Exploring a nanobody's interface with the HigB toxin

The starting design is a 123-residue nanobody that sits across strands and helices of HigB, the mRNA interferase toxin of the gammaproteobacterial HigB-HigA system. Its CDR1 and CDR2 loops meet the strands, and CDR3 reaches the helices near both ends of the target chain. All structures and binding effects here are computed predictions, not experimental findings.

Target sequence: MHVIAKEAFERAIRQFPHDKTALLATYRALKESEYPTPETLKQTFASLDNFRFRHKWWVINIGGNNLRLIAYINFVNKRVFVKHIVTHTEYDKLNAYYRRHAQ

Starting nanobody: QLQLVETGGGLVKPGGSLRLSCVVSGFDEDINGLAWVRQAPGKELEWVSSIDLDDGYAYYEDSVKGRFTISTDNAKNTLYLQMSSLKPEDTAVYYCARALALFPDSRDGFAHWGQGTQVTVSS

Predicted starting complex, target first:
Amino acid sequence: MHVIAKEAFERAIRQFPHDKTALLATYRALKESEYPTPETLKQTFASLDNFRFRHKWWVINIGGNNLRLIAYINFVNKRVFVKHIVTHTEYDKLNAYYRRHAQ
Amino acid sequence: QLQLVETGGGLVKPGGSLRLSCVVSGFDEDINGLAWVRQAPGKELEWVSSIDLDDGYAYYEDSVKGRFTISTDNAKNTLYLQMSSLKPEDTAVYYCARALALFPDSRDGFAHWGQGTQVTVSS
Repeated sequence: MHVIAKEAFERAIRQFPHDKTALLATYRALKESEYPTPETLKQTFASLDNFRFRHKWWVINIGGNNLRLIAYINFVNKRVFVKHIVTHTEYDKLNAYYRRHAQ
Repeated sequence: QLQLVETGGGLVKPGGSLRLSCVVSGFDEDINGLAWVRQAPGKELEWVSSIDLDDGYAYYEDSVKGRFTISTDNAKNTLYLQMSSLKPEDTAVYYCARALALFPDSRDGFAHWGQGTQVTVSS
């Protein structure tokens, strides 16, 4: 998949150095393979789930339950747009924000 | 490479309006979003607004919501910040930047900075 952008993962590694190995593994798995459907992506990322407040947004756990990746994923053009990489606690705050601003 | 140039800053009275512009060149890079950020004298950098370039949704810091509007004009490769009901506390240098997350809370969450434009709200 074309990951937009690598710099988001590089920033996350600086913010969360304890999760560096998991962040690199997630980036490589997204970058180095193509996933034609959500089902194929879930075979690699068992935690894959919908982000219920935005169409085609997805959530993947990184480092067990330490971090959440929130991304828009286009399975047709094989692009991943990184929206957030945050702690579980910050994810709850983002979830509340997006719920209030759901269309 | 991506380059950002801000214009439109100036002196305005409280309650006034101002529109900032950011001309974007080298837009061939893959980017997630664009942001306006500001730094008041002696203060930390503060995120103001972001626009998601994927779906066009706009996001705002709570203190500016309802007063500021972020938008783009793809024909002119320009990002805008329309500011209304300006207050003295909005006085800052305003930057446009590439956002590495939609709600970055530090300088590290941005890349490809503009030079900044001064906004002064004073009676």

Numbering is sequential along each chain. Mutations are always in the nanobody, and each mutant is built from and compared with the working design, the best one so far.

The first mutant has serine in place of Leu102, aspartate in place of Ser106 and glutamine in place of Gly109. In CDR3, Leu102 rests against target Lys83 and His84 and pairs its backbone with that lysine's, while the other two graze target Arg11. The prediction is that this weakens binding. No reliable pose emerges, but serine may be too small to replace leucine's packing.

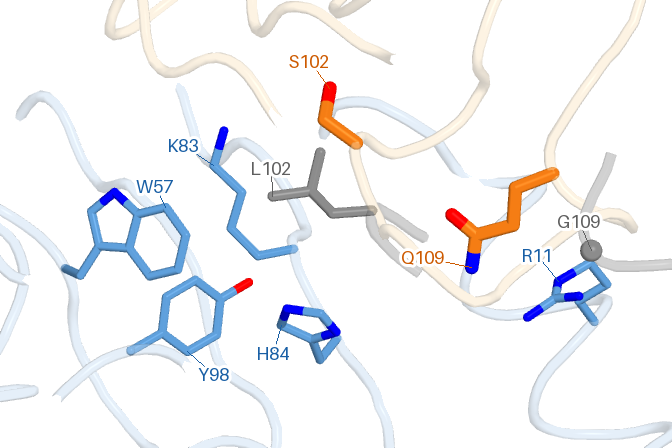
Serine in place of Leu102 and glutamine in place of Gly109 near target Arg11, Lys83 and His84, with old side chains gray, new ones orange and target residues blue. These views use one predicted model apiece and draw its polar contacts as dashes; a bond that most other predictions lack is treated as absent in the text.

Next come tryptophan in place of Asn32 and tyrosine in place of Asp55. Asn32, in CDR1, hydrogen-bonds to the target backbone at Ile4 and Val82, and Asp55, in CDR2, brushes target Trp57. The pair is predicted to make a poorer binder. Its placement is uncertain, though two large rings could crowd the strands.

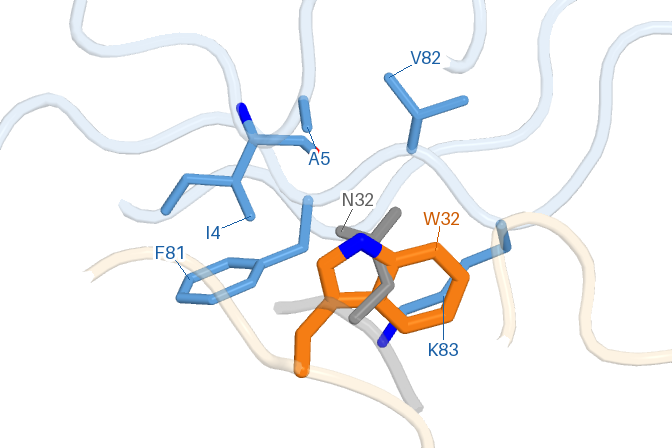
Tryptophan in place of Asn32, overlaid on the earlier pose, near target Ile4 and Val82.

Arginine in place of Ala101 alters a CDR3 residue that scarcely reaches target Arg11 and Lys83. Predicted affinity goes down. There is no dependable structure, but repulsion from those two positive neighbors is plausible.

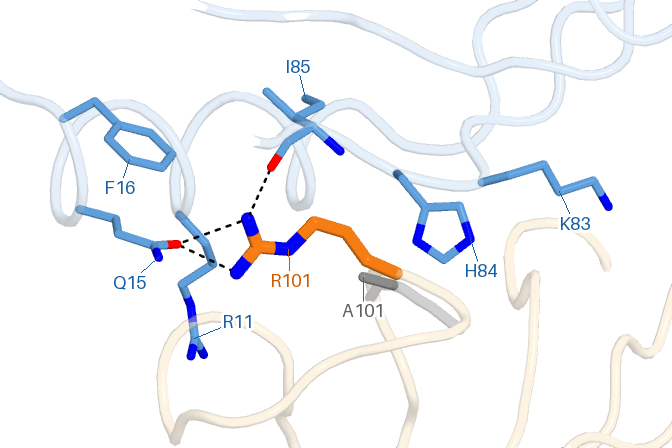
Arginine in place of Ala101, near target Arg11, Lys83 and His84.

Tryptophan in place of Asp105 is paired with glutamine in place of Gly109. Asp105 forms a salt bridge with target Arg11, which Gly109 only skims. The complex is expected to form about as readily, and neither mutation is kept. The tryptophan finds no lasting partner, while the glutamine hydrogen-bonds to target Gln15, so a gain may offset a loss.

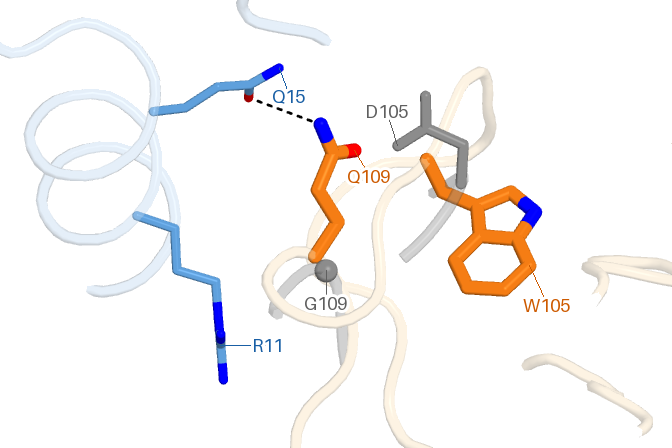
Tryptophan in place of Asp105 and glutamine in place of Gly109, near target Arg11 and Gln15.

In CDR2, glutamate in place of Asp54 accompanies glutamine in place of Tyr59. Asp54 touches target Tyr72 and Phe81 and pairs with target Lys83, while Tyr59 lies against target Tyr97 and Tyr98. This mutant is predicted to bind worse. Its pose is unresolved, but lost aromatic packing is a reasonable suspect.

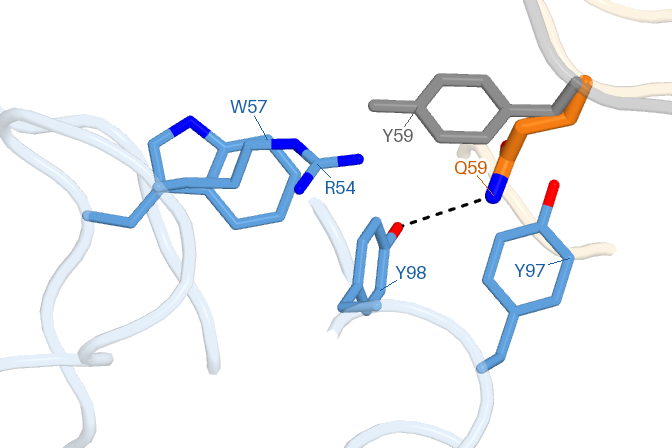
Glutamine in place of Tyr59, near target Tyr97 and Tyr98.

Proline in place of Ile31 and isoleucine in place of Gly109 change residues that lightly touch target Ile4 and Arg11, respectively. The combination is modelled as affinity-reducing. No trustworthy contacts explain this, although either mutation could restrict its loop's shape.

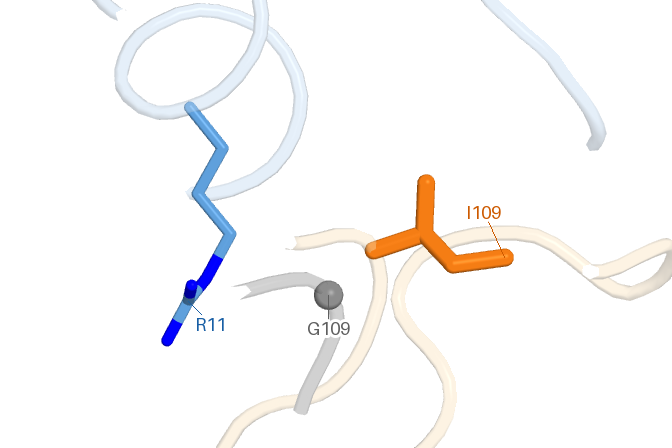
Isoleucine in place of Gly109, near target Arg11.

Another mutant carries glutamate in place of Leu102, which leans on target Lys83 and His84, and valine in place of Pro104, which grazes target Arg11. The expectation is that binding weakens. Without a firm pose the cause is open, but position 102 may prefer a nonpolar side chain even beside a lysine.

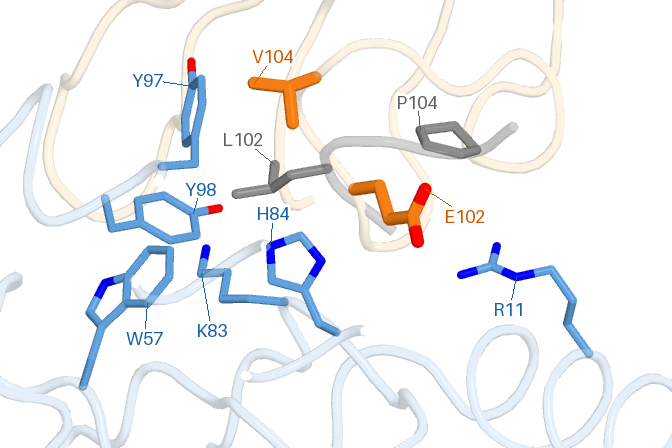
Glutamate in place of Leu102 and valine in place of Pro104, near target Arg11, Lys83 and His84.

Tyrosine in place of Asp30 comes with tryptophan in place of Leu100. Asp30 hydrogen-bonds to target His2 and touches target Ile4, and Leu100 lies on a target helix at Glu7 and Arg11. The predicted result is a poorer binder. It cannot be placed reliably, and either ring might be too bulky.

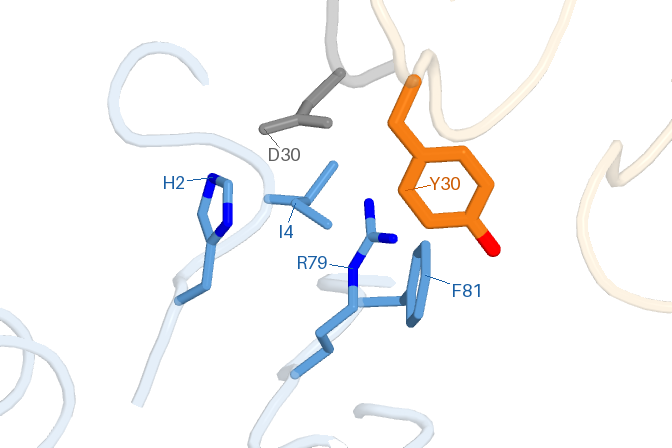
Tyrosine in place of Asp30, overlaid on the earlier pose, near target His2 and Ile4.

Glutamate in place of Asp54 now appears alone, at the site touching target Tyr72, Phe81 and Lys83. Computed affinity goes up, and this becomes the working design. Glutamate keeps the same packing and salt bridge, so the contacts do not explain the gain. Its extra methylene may let the charge reach the lysine more comfortably.

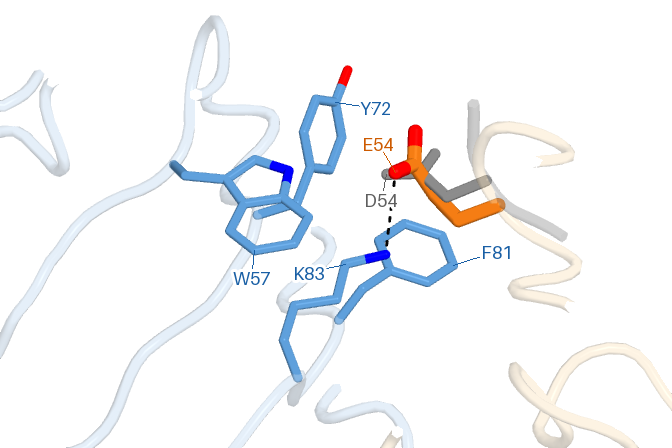
Glutamate in place of Asp54, near target Tyr72, Phe81 and Lys83.

The next mutant adds threonine in place of Tyr57, tryptophan in place of Tyr59 and leucine in place of Gly109. Tyr57 hydrogen-bonds to target Gln103, Tyr59 meets target Tyr97 and Tyr98, and Gly109 skims target Arg11. The complex is predicted to form far less readily. No clear pose singles out a cause, though tryptophan may fit poorly against the target's tyrosines.

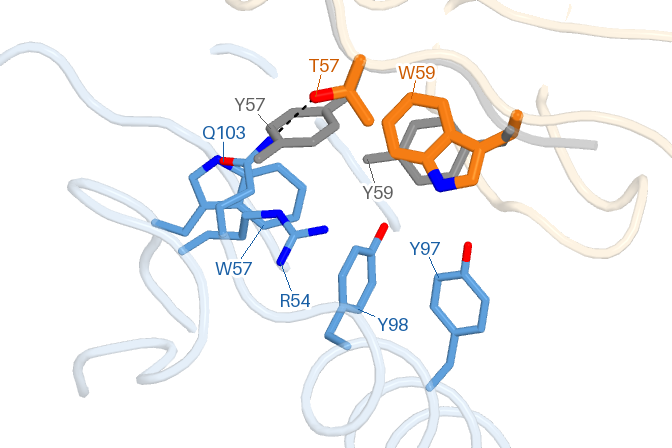
Tryptophan in place of Tyr59 and threonine in place of Tyr57, near target Tyr97, Tyr98 and Gln103.

Lysine in place of Arg98 changes the CDR3 residue that forms a salt bridge with target Glu7. The nanobody is expected to bind worse. Lysine keeps that bridge, but nanobody Glu54 loses its own to target Lys83, and nanobody Asn32 trades target Ile4 for that lysine. The shorter side chain may shift how the whole binder sits.

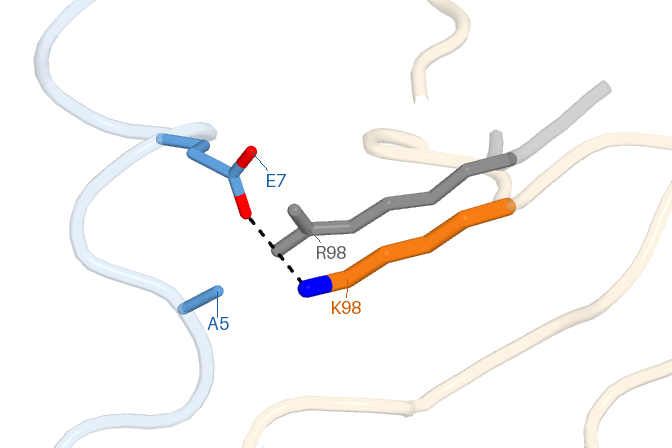
Lysine in place of Arg98, near target Ala5 and Glu7.

Asparagine in place of Asp30 is combined with glutamine in place of Ala101. Asp30 hydrogen-bonds to target His2, while Ala101 hardly meets target Arg11 and Lys83. The pair is modelled as strongly affinity-enhancing, and both join the working design. Asn30 keeps the hydrogen bond, and Gln101 rests on target His84 and bonds to the backbone of target Ile85. Nanobody Glu29 also gains a salt bridge with target Arg79. These added polar contacts probably help, but the credit cannot be divided between the mutations.

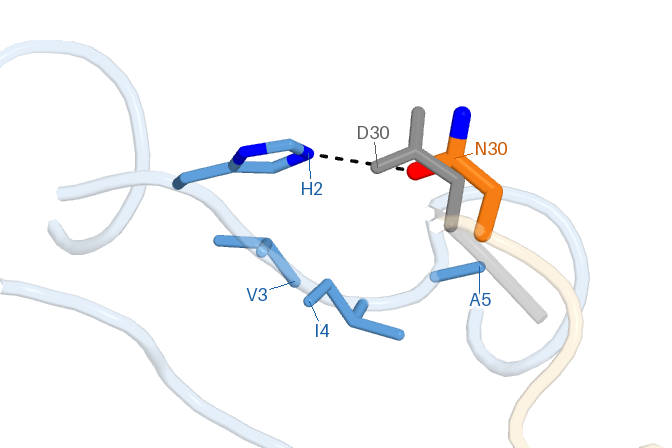
Asparagine in place of Asp30, near target His2 and Ile4.

Tyrosine in place of Glu54 and leucine in place of Gln101 alter the partners of target Lys83 and the target Ile85 backbone, respectively. The prediction is that binding weakens greatly. Tyrosine packs against target Tyr72 and Phe81, hydrogen-bonding to the former, and leucine touches target Arg11 and His84. These contacts apparently cannot make up for the lost salt bridge and backbone bond.

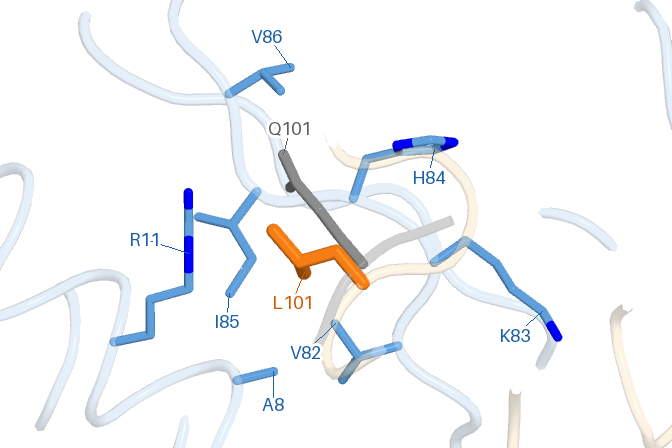
Leucine in place of Gln101, near target Arg11, His84 and Ile85.

Leucine in place of Phe103 replaces a CDR3 ring nestled among target His84, Leu94, Tyr97 and Tyr98. Predicted binding is about unchanged, and phenylalanine stays. Leucine reaches only target His84 and Tyr97, but nanobody Tyr59 gains a hydrogen bond to target Tyr98, which may compensate.

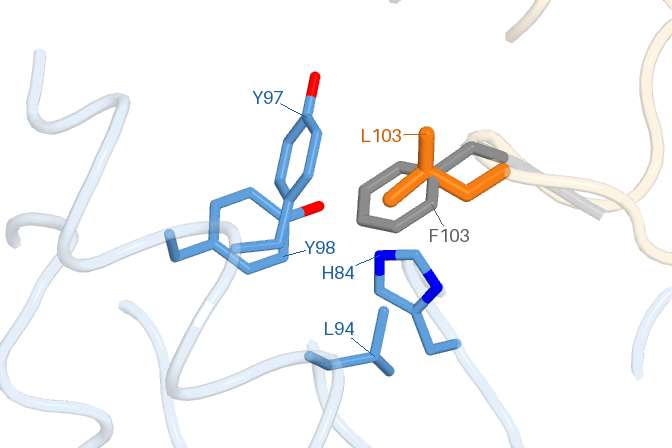
Leucine in place of Phe103, near target His84, Leu94, Tyr97 and Tyr98.

Leucine in place of Asn32, asparagine in place of Gln101 and glycine in place of Pro104 come together. Asn32 bonds to the target backbone at Ile4 and Val82, Gln101 does so at Ile85, and Pro104 has no steady partner. Predicted affinity rises, and all three are carried forward. Leu32 lies against target Phe81 and Lys83, Asn101 hydrogen-bonds to target Arg11, and Gly104 remains free of stable contact. Nonpolar packing or a more pliable CDR3 could contribute, but no mutation is isolated.

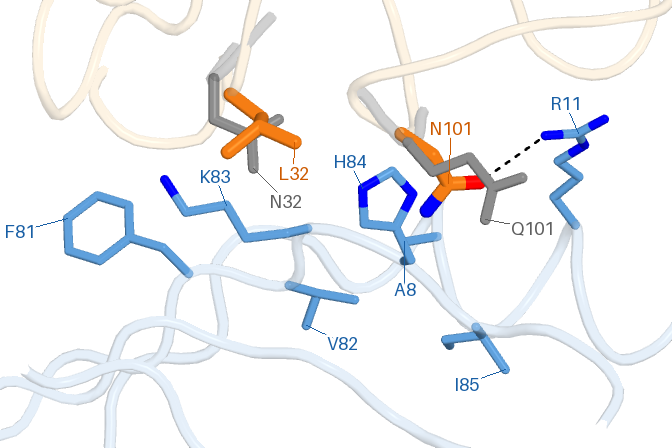
Asparagine in place of Gln101 and leucine in place of Asn32, near target Arg11, Phe81 and Lys83.

Isoleucine in place of Glu29 is tried with leucine in place of Phe103. Glu29, in CDR1, bonds to target His2 and pairs with target Arg79, while Phe103 still meets target His84, Leu94, Tyr97 and Tyr98. This mutant is expected to bind worse. Isoleucine holds no steady contact, and leucine again covers less of the target. Since that leucine was tolerated earlier, losing the glutamate is the likelier cause, although the working design has changed in between.

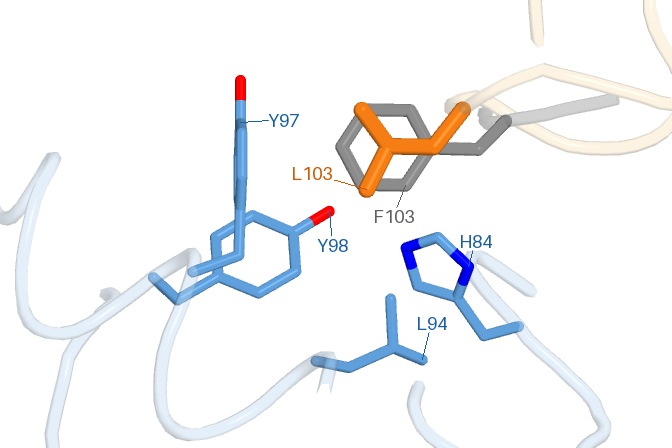
Leucine in place of Phe103, beside target His84, Leu94, Tyr97 and Tyr98.

Aspartate in place of Tyr57 accompanies arginine in place of Gly109. Tyr57 now rests against target Arg54 and Gln103, and Gly109 brushes target Arg11. The pair is computed to enhance affinity and enters the working design. Asp57 forms a salt bridge with target Arg54, while Arg109 forms one with target Glu90 and hydrogen-bonds to target Gln15. In the nanobody framework, Asp62 also pairs with target Arg100. Better charge matching probably underlies the joint gain.

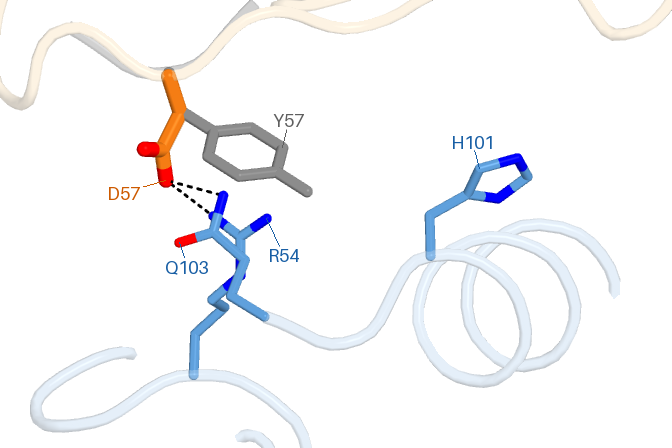
Aspartate in place of Tyr57, near target Arg54, His101 and Gln103.

Another mutant has leucine in place of Tyr59 and asparagine in place of both Leu100 and Arg109. Tyr59 contacts target Arg54, Tyr97 and Tyr98; Leu100 covers target Glu7, Ala8 and Arg11; and Arg109 holds target Gln15 and Glu90. The complex is predicted to form much less readily. No convincing pose results, but shortening three contact residues plausibly sacrifices both packing and a salt bridge.

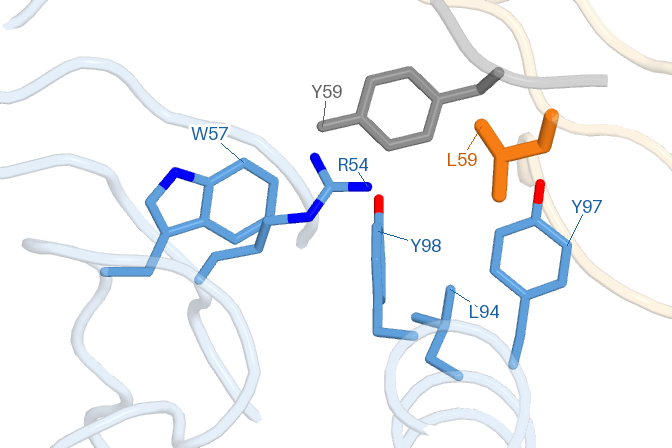
Leucine in place of Tyr59, near target Arg54, Tyr97 and Tyr98.

The best design overall carries Asn30, Leu32, Glu54, Asp57, Asn101, Gly104 and Arg109. It is predicted to bind far better than the start, with a confidently modelled interface.

Final nanobody: QLQLVETGGGLVKPGGSLRLSCVVSGFDENILGLAWVRQAPGKELEWVSSIDLEDGDAYYEDSVKGRFTISTDNAKNTLYLQMSSLKPEDTAVYYCARALNLFGDSRDRFAHWGQGTQVTVSS

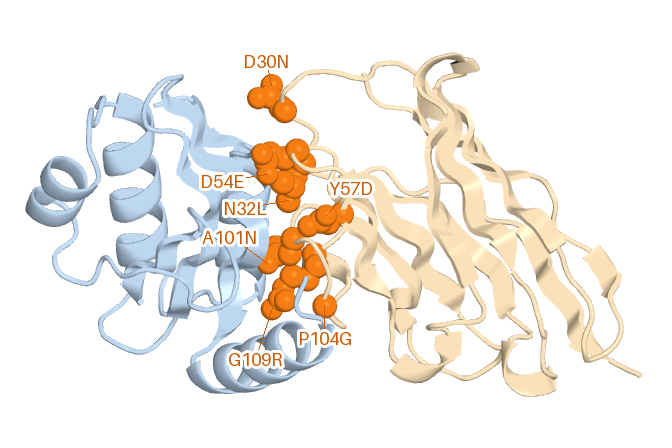
The final complex, with the target pale blue, the nanobody pale orange and side chains that differ from the start as orange spheres.

Against this target, the predictions favor matched charges around a nonpolar and aromatic center. Acidic binder residues at 29, 57 and 108 meet target Arg79, Arg54 and Arg14, respectively, and those at 52 and 54 share target Lys83, with glutamate preferred at 54. Binder arginines at 98 and 109 answer target Glu7 and Glu90. For packing, the models favor binder leucines at 32 and 102 on the strands and at 100 on the early helix, with binder Tyr59 and Phe103 against target Tyr97 and Tyr98. Leucine alone is tolerated at 103. Amides suit binder positions 30 and 101, which in the final model bond to target His2 and the target Ile85 backbone.

The predictions disfavor arginine at binder position 101 and lysine at 98. With less certainty, because these mutations come in groups, they also argue against large rings at 30, 32 or 100, polar replacements for the binder's Leu100 or Leu102, replacing its Tyr59, and removing the negative charge at 29 or 54.